Student: The target is bacterial AmmeMemoRadiSam system protein A: MPADRNRTDHQNDAIAGLLVPIARHSIQHGLRSNSPRSIKASDLPLEIRAPGASFVTLKIGERLRGCIGTLEAHQPLGLDVNHNAYKAAFSDPRFPPLNINECGNLNIHISILTAPVPFPAQSEQDLLRQIRPKQDGLYLTYANNRATFLPSVWSIFPDPNRFVNELKIKAGLPADFWSDEIQFQRYTVIDVDAGTL
The starting binder is a nanobody: QVQLVESGGGLVQAGGSLRLSCAASGSTSNIFMMGWYRQAPGKQRELVAAIFSSGYLKYGDFVKGRFTISRGNAKNTVYLQMNSLSVEDTAVYYCAARDWGPANGVDEYWGQGTQVTVSS

Computed backbone of the complex, before any changes:
């Protein structure tokens, strides 16, 4: 039995259970106070104190109501969720600030990005053989050119070759560009359904 | 924000042709895909054709070479040339656009749709 895999699954379940109340309380606080909830990093449980990146997605029914996230970890995961939940509800420029009359139908979803790891490949063909559709997020860096596709983008570009070529275009590179200096990283997303507010 | 306006729908006899147009306005510089979807009564919305900023084209399997998507000289207009129409092509045709949203997600925009009715 792979002990590391089992520990990671239990850690992810525990992390999810800790993040749900943070997202809920952040939004509830924002409704009362028009400001983000203040949390000290030292008050966070250890499991969510390490740097982490998250997205918080709000929906009413199937309609998007807000979505704010972090691509590169720069603060404790618990703080990241606290800020992104507040911003998704109150500071997403596509939507007005959340109104208390909307709260009974608001569904909260948290996406936790795993730390990107180097994705070495001997060639583009090797990269295309290794990448996992519907699972891998892919980060591309070449000099000042950089872009990422979240795993959800596989629904748009299910073919690995197209996926990688469109990522190059998003990064400002030609679709058929290749160099041994291109750096790829892969990551995944842990999805947490936090339910209704 | 992006607004999409369709035109060119209507009634056409089987075997005939029709050309749909869609014009995008607003903040269009980040659009990476424009295309056409259709929805017949009792069916789910399905892809007809898409054109990507990269130049890649995608067609639904049912198209079988009968339809052609193209882009106008200004990148903000797309056309759907529909030939050899049959009654199974009767549907509301929606223009769609996608751009990369501020959270690195995908924002999706839809027109109001234009009815295409093919009579036998």
């Amino acid at each position: 039995m792979p002990a590391d895999r089992n520990r990671t699954d239990h850690q992810n379940d525990a992390i999810a259970g800790l993040l749900v109340p943070i997202a809920r309380h952040s939004i509830q606080h924002g409704l009362r106070s028009n400001s983000p909830r203040s949390i000290k990093a030292s008050d966070l449980p250890l499991e969510i104190r390490a740097p982490g990146a998250s997205f918080v997605t709000l929906k009413i029914g199937e309609r998007l109501r807000g979505c704010i996230g972090t691509l590169e970890a720069h603060q404790p995961l618990g703080l990241d969720v606290n800020h992104n939940a507040y911003k998704a509800a109150f500071s997403d420029p596509r939507f007005p600030p959340l109104n208390i009359n909307e709260c009974g139908n608001l569904n909260i979803h948290i996406s936790i990005l795993t730390a990107p790891v180097p994705f070495p490949a001997q060639s583009e063909q090797d990269l295309l053989r290794q990448i996992r559709p519907k699972q891998d997020g892919l980060y591309l860096t070449y000099a000042n050119n950089r872009a990422t596709f979240l795993p959800s983008v596989w629904s748009i570009f299910p073919d690995p070759n197209r996926f990688v070529n469109e990522l190059k275009i998003k990064a400002g590179l030609p679709a058929d560009f290749w160099s041994d200096e291109i750096q790829f990283q892969r990551y995944t997303v842990i999805d947490v359904d936090a339910g209704t507010l | 924000q992006v607004q999409l306006v369709e035109s060119g729908g209507g009634l056409v006899q089987a075997g005939g042709s029709l050309r749909l147009s869609c014009a995008a306005s607003g903040s269009t510089s980040n659009i990476f895909m424009m295309g056409w979807y259709r929805q017949a009564p009792g069916k789910q919305r399905e892809l007809v054709a898409a054109i990507f900023s990269s130049g890649y084209l995608k067609y639904g399997d049912f198209v079988k070479g009968r339809f052609t998507i193209s882009r106008g000289n200004a990148k903000n207009t797309v056309y759907l040339q529909m030939n050899s129409l049959s009654v199974e092509d009767t549907a509301v045709y929606y223009c769609a656009a996608r751009d990369w949203g501020p959270a690195n997600g995908v924002d999706e925009y839809w027109g109001q749709g234009t009815q295409v009715t093919v009579s036998s």
Where do they meet?

Tutor: Every structure and outcome here is a computed prediction, with nothing measured experimentally. Numbering runs sequentially along each chain, without an antibody scheme. The binder's CDR1 (F32), CDR2 (F52) and CDR3 (W100, V106) cover a hydrophobic target patch of F149, V153, I156 and F157. The site also includes the target's charged D92, R94, R162, E166 and K170, and its strand residues F55 and C67 to G69. Each variant is compared with its parent, the best design so far.

Student: Is this binder improved by N104→D?

Tutor: It appears so; predicted binding improves, and this becomes the parent. In CDR3, a hydrogen bond to target K170 becomes a salt bridge, and contact with T148 joins that with L71. Charge pairing probably explains the gain.

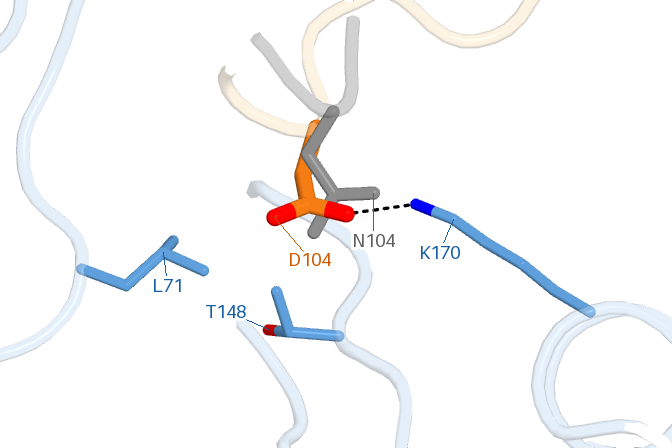
N104→D beside target L71, T148 and K170, with the old side chain gray, the new orange and target residues blue. These views use one predicted model apiece and draw its polar contacts as dashes; only those that persist from model to model count as bonds in the text.

Student: What's the likely effect of S53→T + V106→I?

Tutor: Likely no real change, so the parent stays. Neither side chain at CDR2 position 53 steadily touches the target, and isoleucine rests against target I156 as valine does.

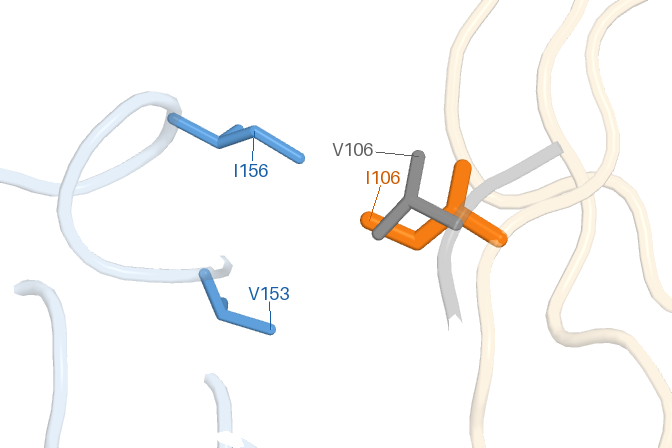
V106→I beside target V153 and I156.

Student: Would G105→R + V106→D make a stronger or weaker binder?

Tutor: Far weaker, by prediction, with no reliable placement. In the parent's CDR3, G105 grazes target F55 and L150, while V106 meets I156. A charge against that hydrophobic residue could be costly, but this pair alone cannot assign blame.

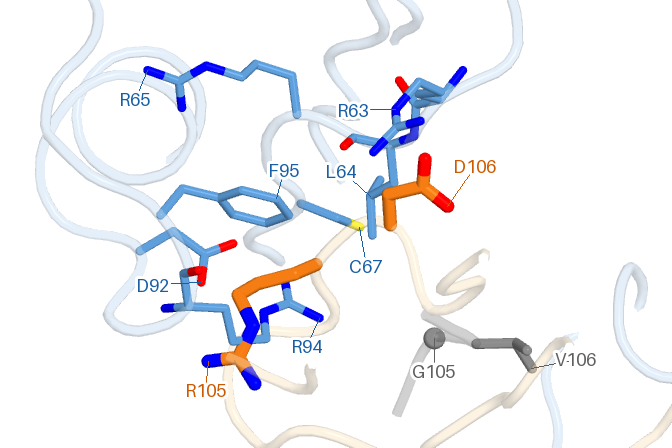
G105→R + V106→D laid onto the parent's pose, near target C67, D92 and R94.

Student: What's Y56→D likely to do to binding?

Tutor: Likely diminish it greatly. The CDR2 tyrosine lies against target F157 and R162, whereas the variant's position is uncertain. Aspartate presumably cannot replace the ring's broad surface.

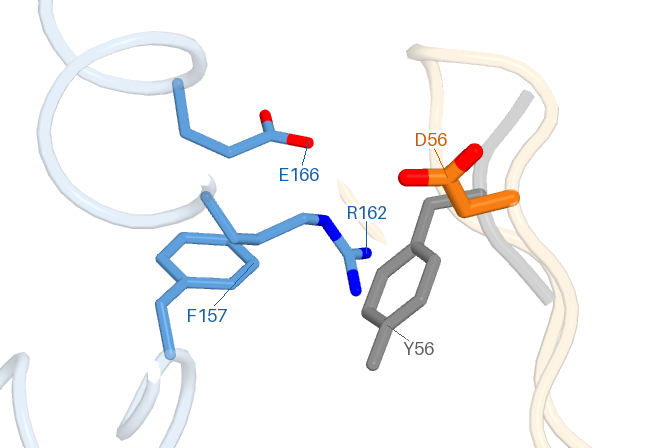
Y56→D with target F157, R162 and E166.

Student: Does W100→D improve the binder?

Tutor: It appears not; predicted binding worsens sharply, and no dependable complex emerges. Tryptophan nestles against target F149, V153 and K170, a largely nonpolar surface that a small acid probably cannot cover.

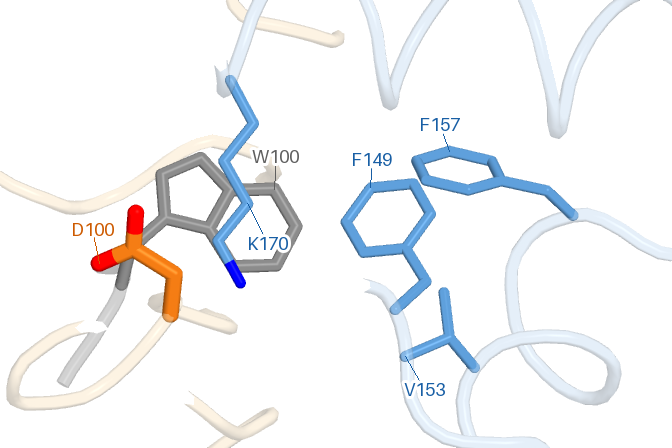
W100→D with target F149, V153, F157 and K170.

Student: What effect should I expect from D104→W?

Tutor: Likely a large loss in binding, with the binder's placement unresolved. Tryptophan cannot keep the salt bridge to target K170, and may be too bulky beside L71 and T148.

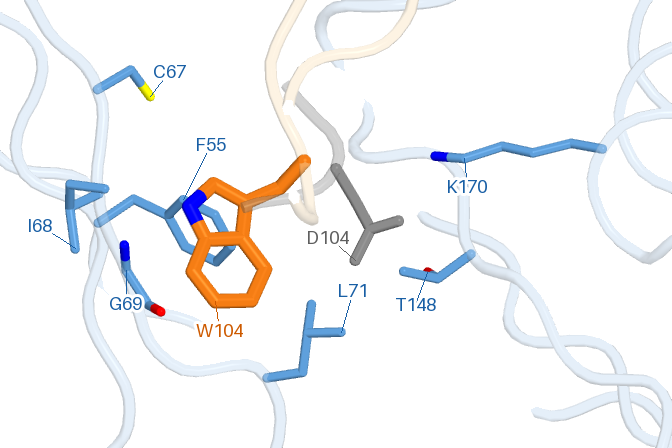
D104→W near target L71, T148 and K170.

Student: With W100→Q, would you call the binder stronger or weaker?

Tutor: Much weaker in the prediction, again without a trustworthy arrangement. Glutamine is neutral, suggesting that losing the large ring against target F149 and V153 is damaging even without added charge.

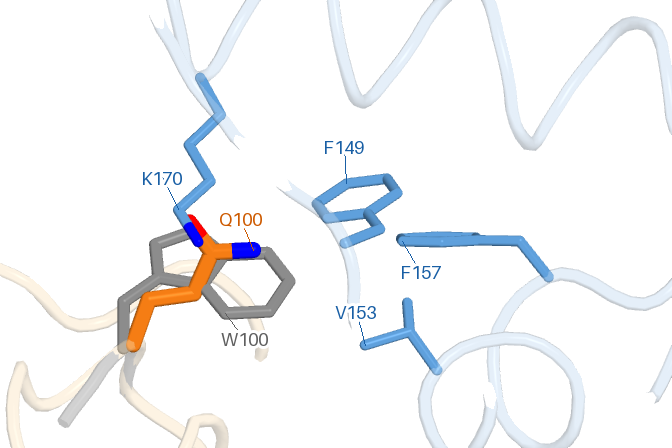
W100→Q laid onto the parent's pose, by target F149, V153 and K170.

Student: What's A103→S likely to do?

Tutor: Likely nothing, and alanine stays. This CDR3 residue keeps touching target F55, while its contact with G69 becomes a backbone hydrogen bond. That bond may only repay the cost of stripping water from the hydroxyl.

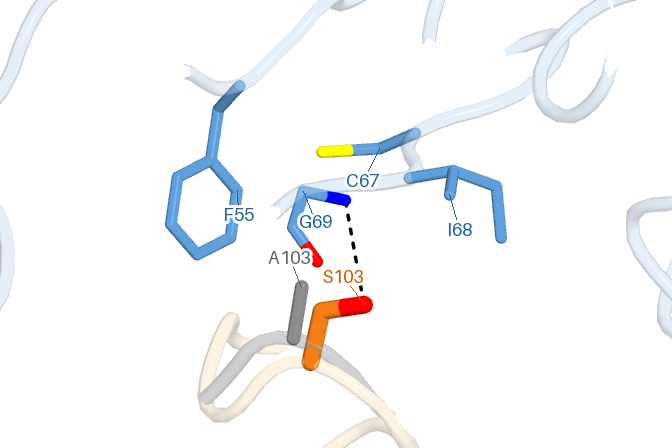
A103→S beside target F55 and G69.

Student: Is the binder improved by G105→S?

Tutor: It appears not; predicted binding is about the same, so the parent stands. Serine hydrogen-bonds to target R94 and the binder shifts, gaining some contacts around target I156 and F157 while losing others. These changes may cancel.

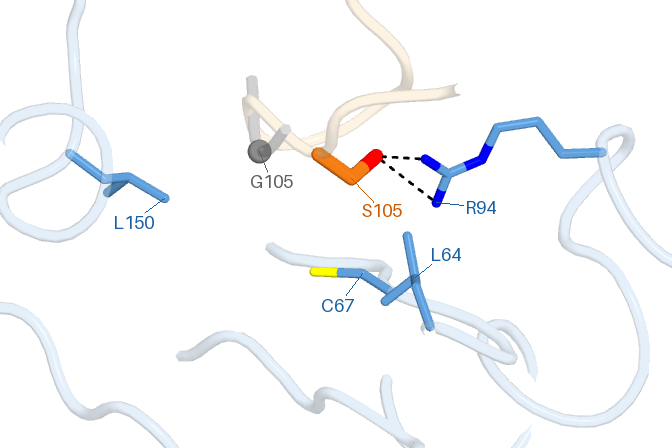
G105→S with target L64, C67, R94 and L150.

Student: What's the likely effect of G105→R alone?

Tutor: Likely a large gain in binding, making this the parent. Where glycine hardly reaches the target, arginine forms a salt bridge with D92 and a hydrogen bond to the C67 backbone, apparently outweighing repulsion from nearby R94. This implicates V106→D in the earlier pair's loss.

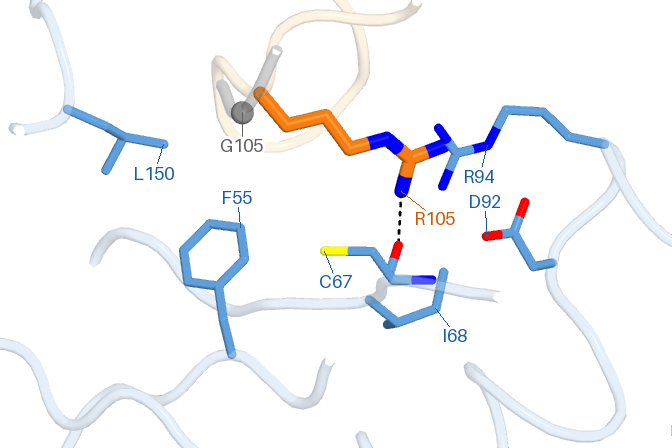
G105→R with target C67, D92 and R94.

Student: Would S54→K leave it stronger or weaker?

Tutor: Far weaker, as modelled. The CDR2 serine hydrogen-bonds to target E166. Lysine might seem a natural partner for that acid, but it lies against I169 instead, probably being too long for serine's place.

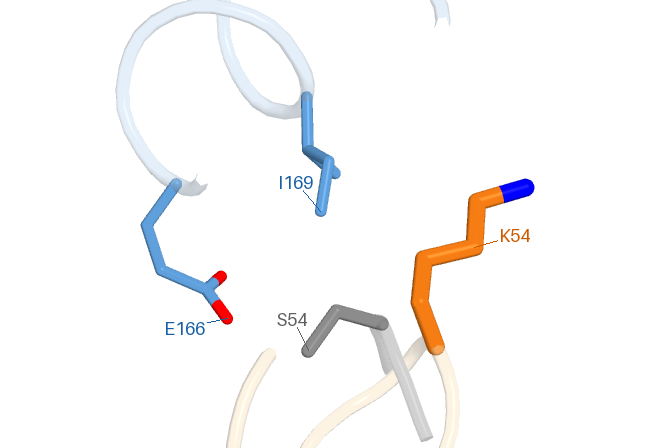
S54→K beside target E166 and I169.

Student: What's Y56→H likely to do to binding?

Tutor: Likely diminish it. Histidine still touches target R162 and adds a hydrogen bond there, but loses F157. The aromatic contact seems worth more than the new bond.

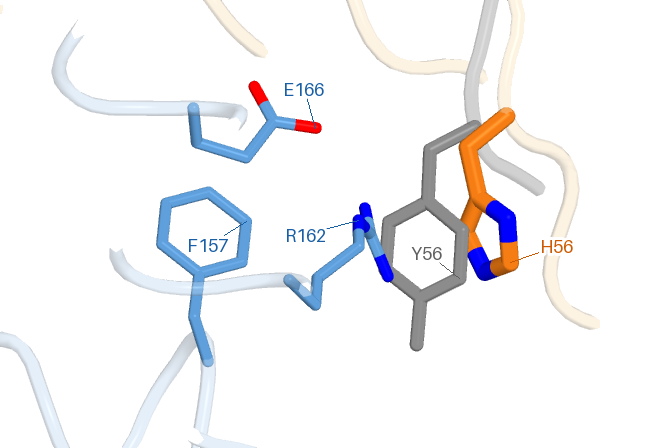
Y56→H with target F157, R162 and E166.

Student: Is the current parent improved by A103→S?

Tutor: It appears not; predicted binding worsens. Serine again touches target F55 and bonds to the G69 backbone. The same replacement is neutral without binder R105, and the contacts don't explain the difference.

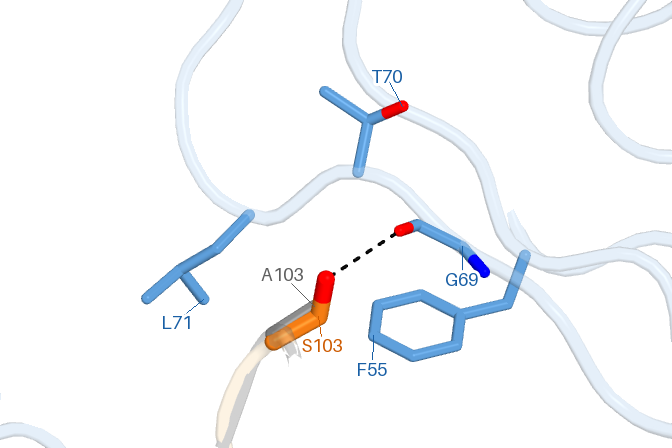
A103→S near target F55, G69, T70 and L71.

Student: What's the likely effect of Y56→W + R98→L?

Tutor: Likely a gain in binding, and both carry forward. Tryptophan retains target F157 and R162, the CDR3 leucine retains I156, and binder F32 now reaches F157. A broader ring and an uncharged side chain may suit this hydrophobic patch, though neither can be credited separately.

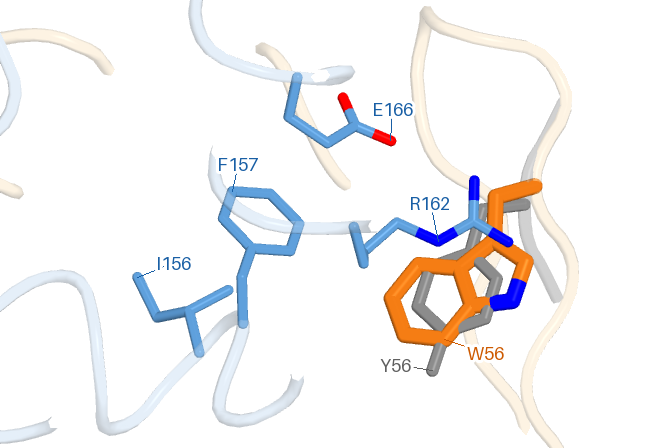
Y56→W with target I156, F157 and R162.

Student: If F32→W + W100→E were made, would binding be stronger or weaker?

Tutor: Much weaker is the prediction, with no convincing fit. The parent's F32 touches target I156 and F157, while its W100 meets F149, V153 and K170. The other replacements at 100 make glutamate the suspect, leaving the effect of F32→W unknown.

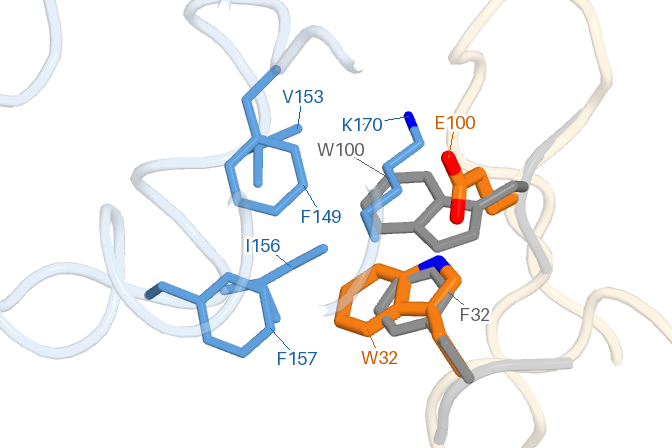
F32→W + W100→E laid onto the parent's pose, by target F149, V153, I156 and F157.

Student: What's R105→N likely to do to binding?

Tutor: Likely reduce it. Asparagine only brushes the target, losing both the D92 salt bridge and the C67 backbone bond. Arginine's reach and charge both seem useful.

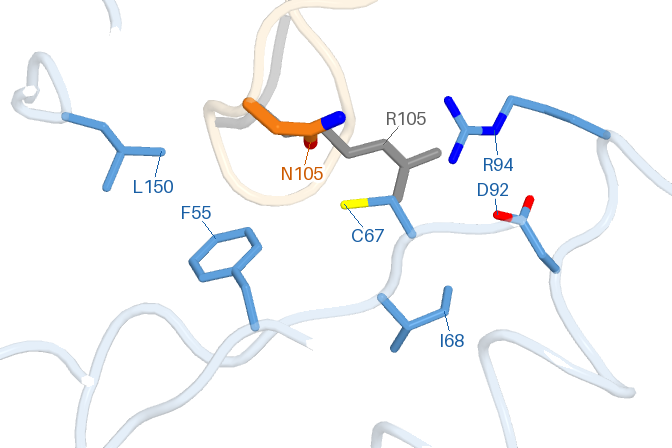
R105→N with target C67, D92 and R94.

Student: Does A103→I improve the binder?

Tutor: It appears not; expected binding falls. Isoleucine adds target I68 and G69 to the F55 contact, but binder R105 loses its bond to C67. The extra bulk may disturb the loop.

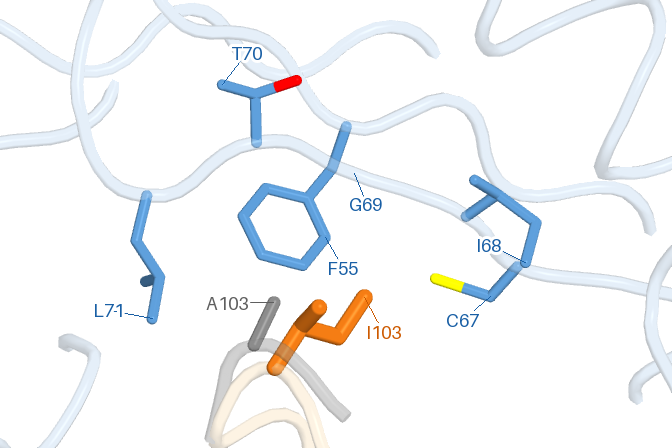
A103→I beside target F55, C67, I68 and G69.

Student: What's the likely effect of S54→R?

Tutor: Likely a loss in binding. Like lysine, arginine trades the hydrogen bond to target E166 for contact with I169, suggesting that geometry matters more here than opposite charge.

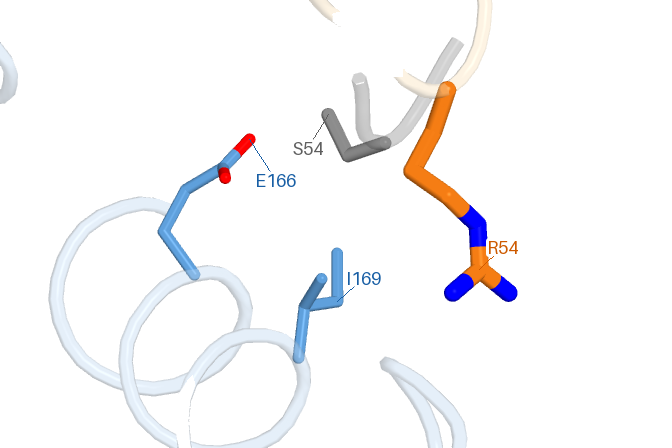
S54→R beside target E166 and I169.

Student: Which design ranks highest overall?

Tutor: The one carrying Y56→W + R98→L + N104→D + G105→R, predicted to bind far better than the start, with a confidently modelled interface: QVQLVESGGGLVQAGGSLRLSCAASGSTSNIFMMGWYRQAPGKQRELVAAIFSSGWLKYGDFVKGRFTISRGNAKNTVYLQMNSLSVEDTAVYYCAALDWGPADRVDEYWGQGTQVTVSS

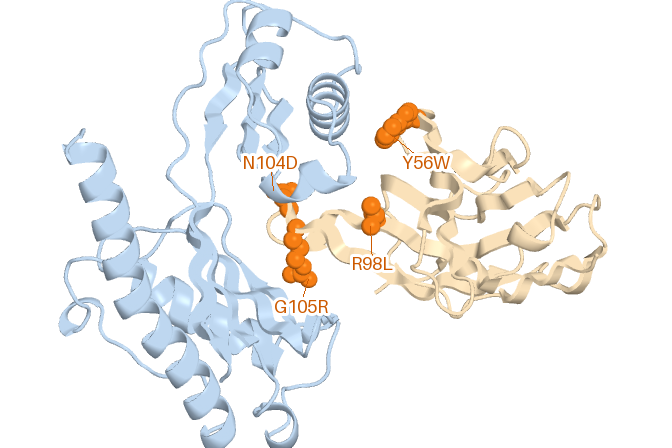
The final complex, with the target pale blue, the binder pale orange and side chains differing from the start as orange spheres.

Student: So what does this target want from a binder?

Tutor: The predictions favor hydrophobic coverage with well-placed polar partners. Binder W100 supplies a large ring against target F149 and V153, and another large aromatic at 56 spans F157 and R162. Binder F32, F52, L98 and valine or isoleucine at 106 gather around target I156.

Among the polar positions, they favor an acid at 104 for target K170, arginine at 105 for D92 and the C67 backbone, and a short hydrogen-bond donor at 54 for E166. Binder D107 pairs with target R94, and framework Q1 meets P93 and R94, though no variant replaces either. Position 103 does best as a small, nonpolar alanine.

They disfavor smaller polar residues at 56 or 100, long basic ones at 54, bulk at 103 or 104, and probably an acid at 106.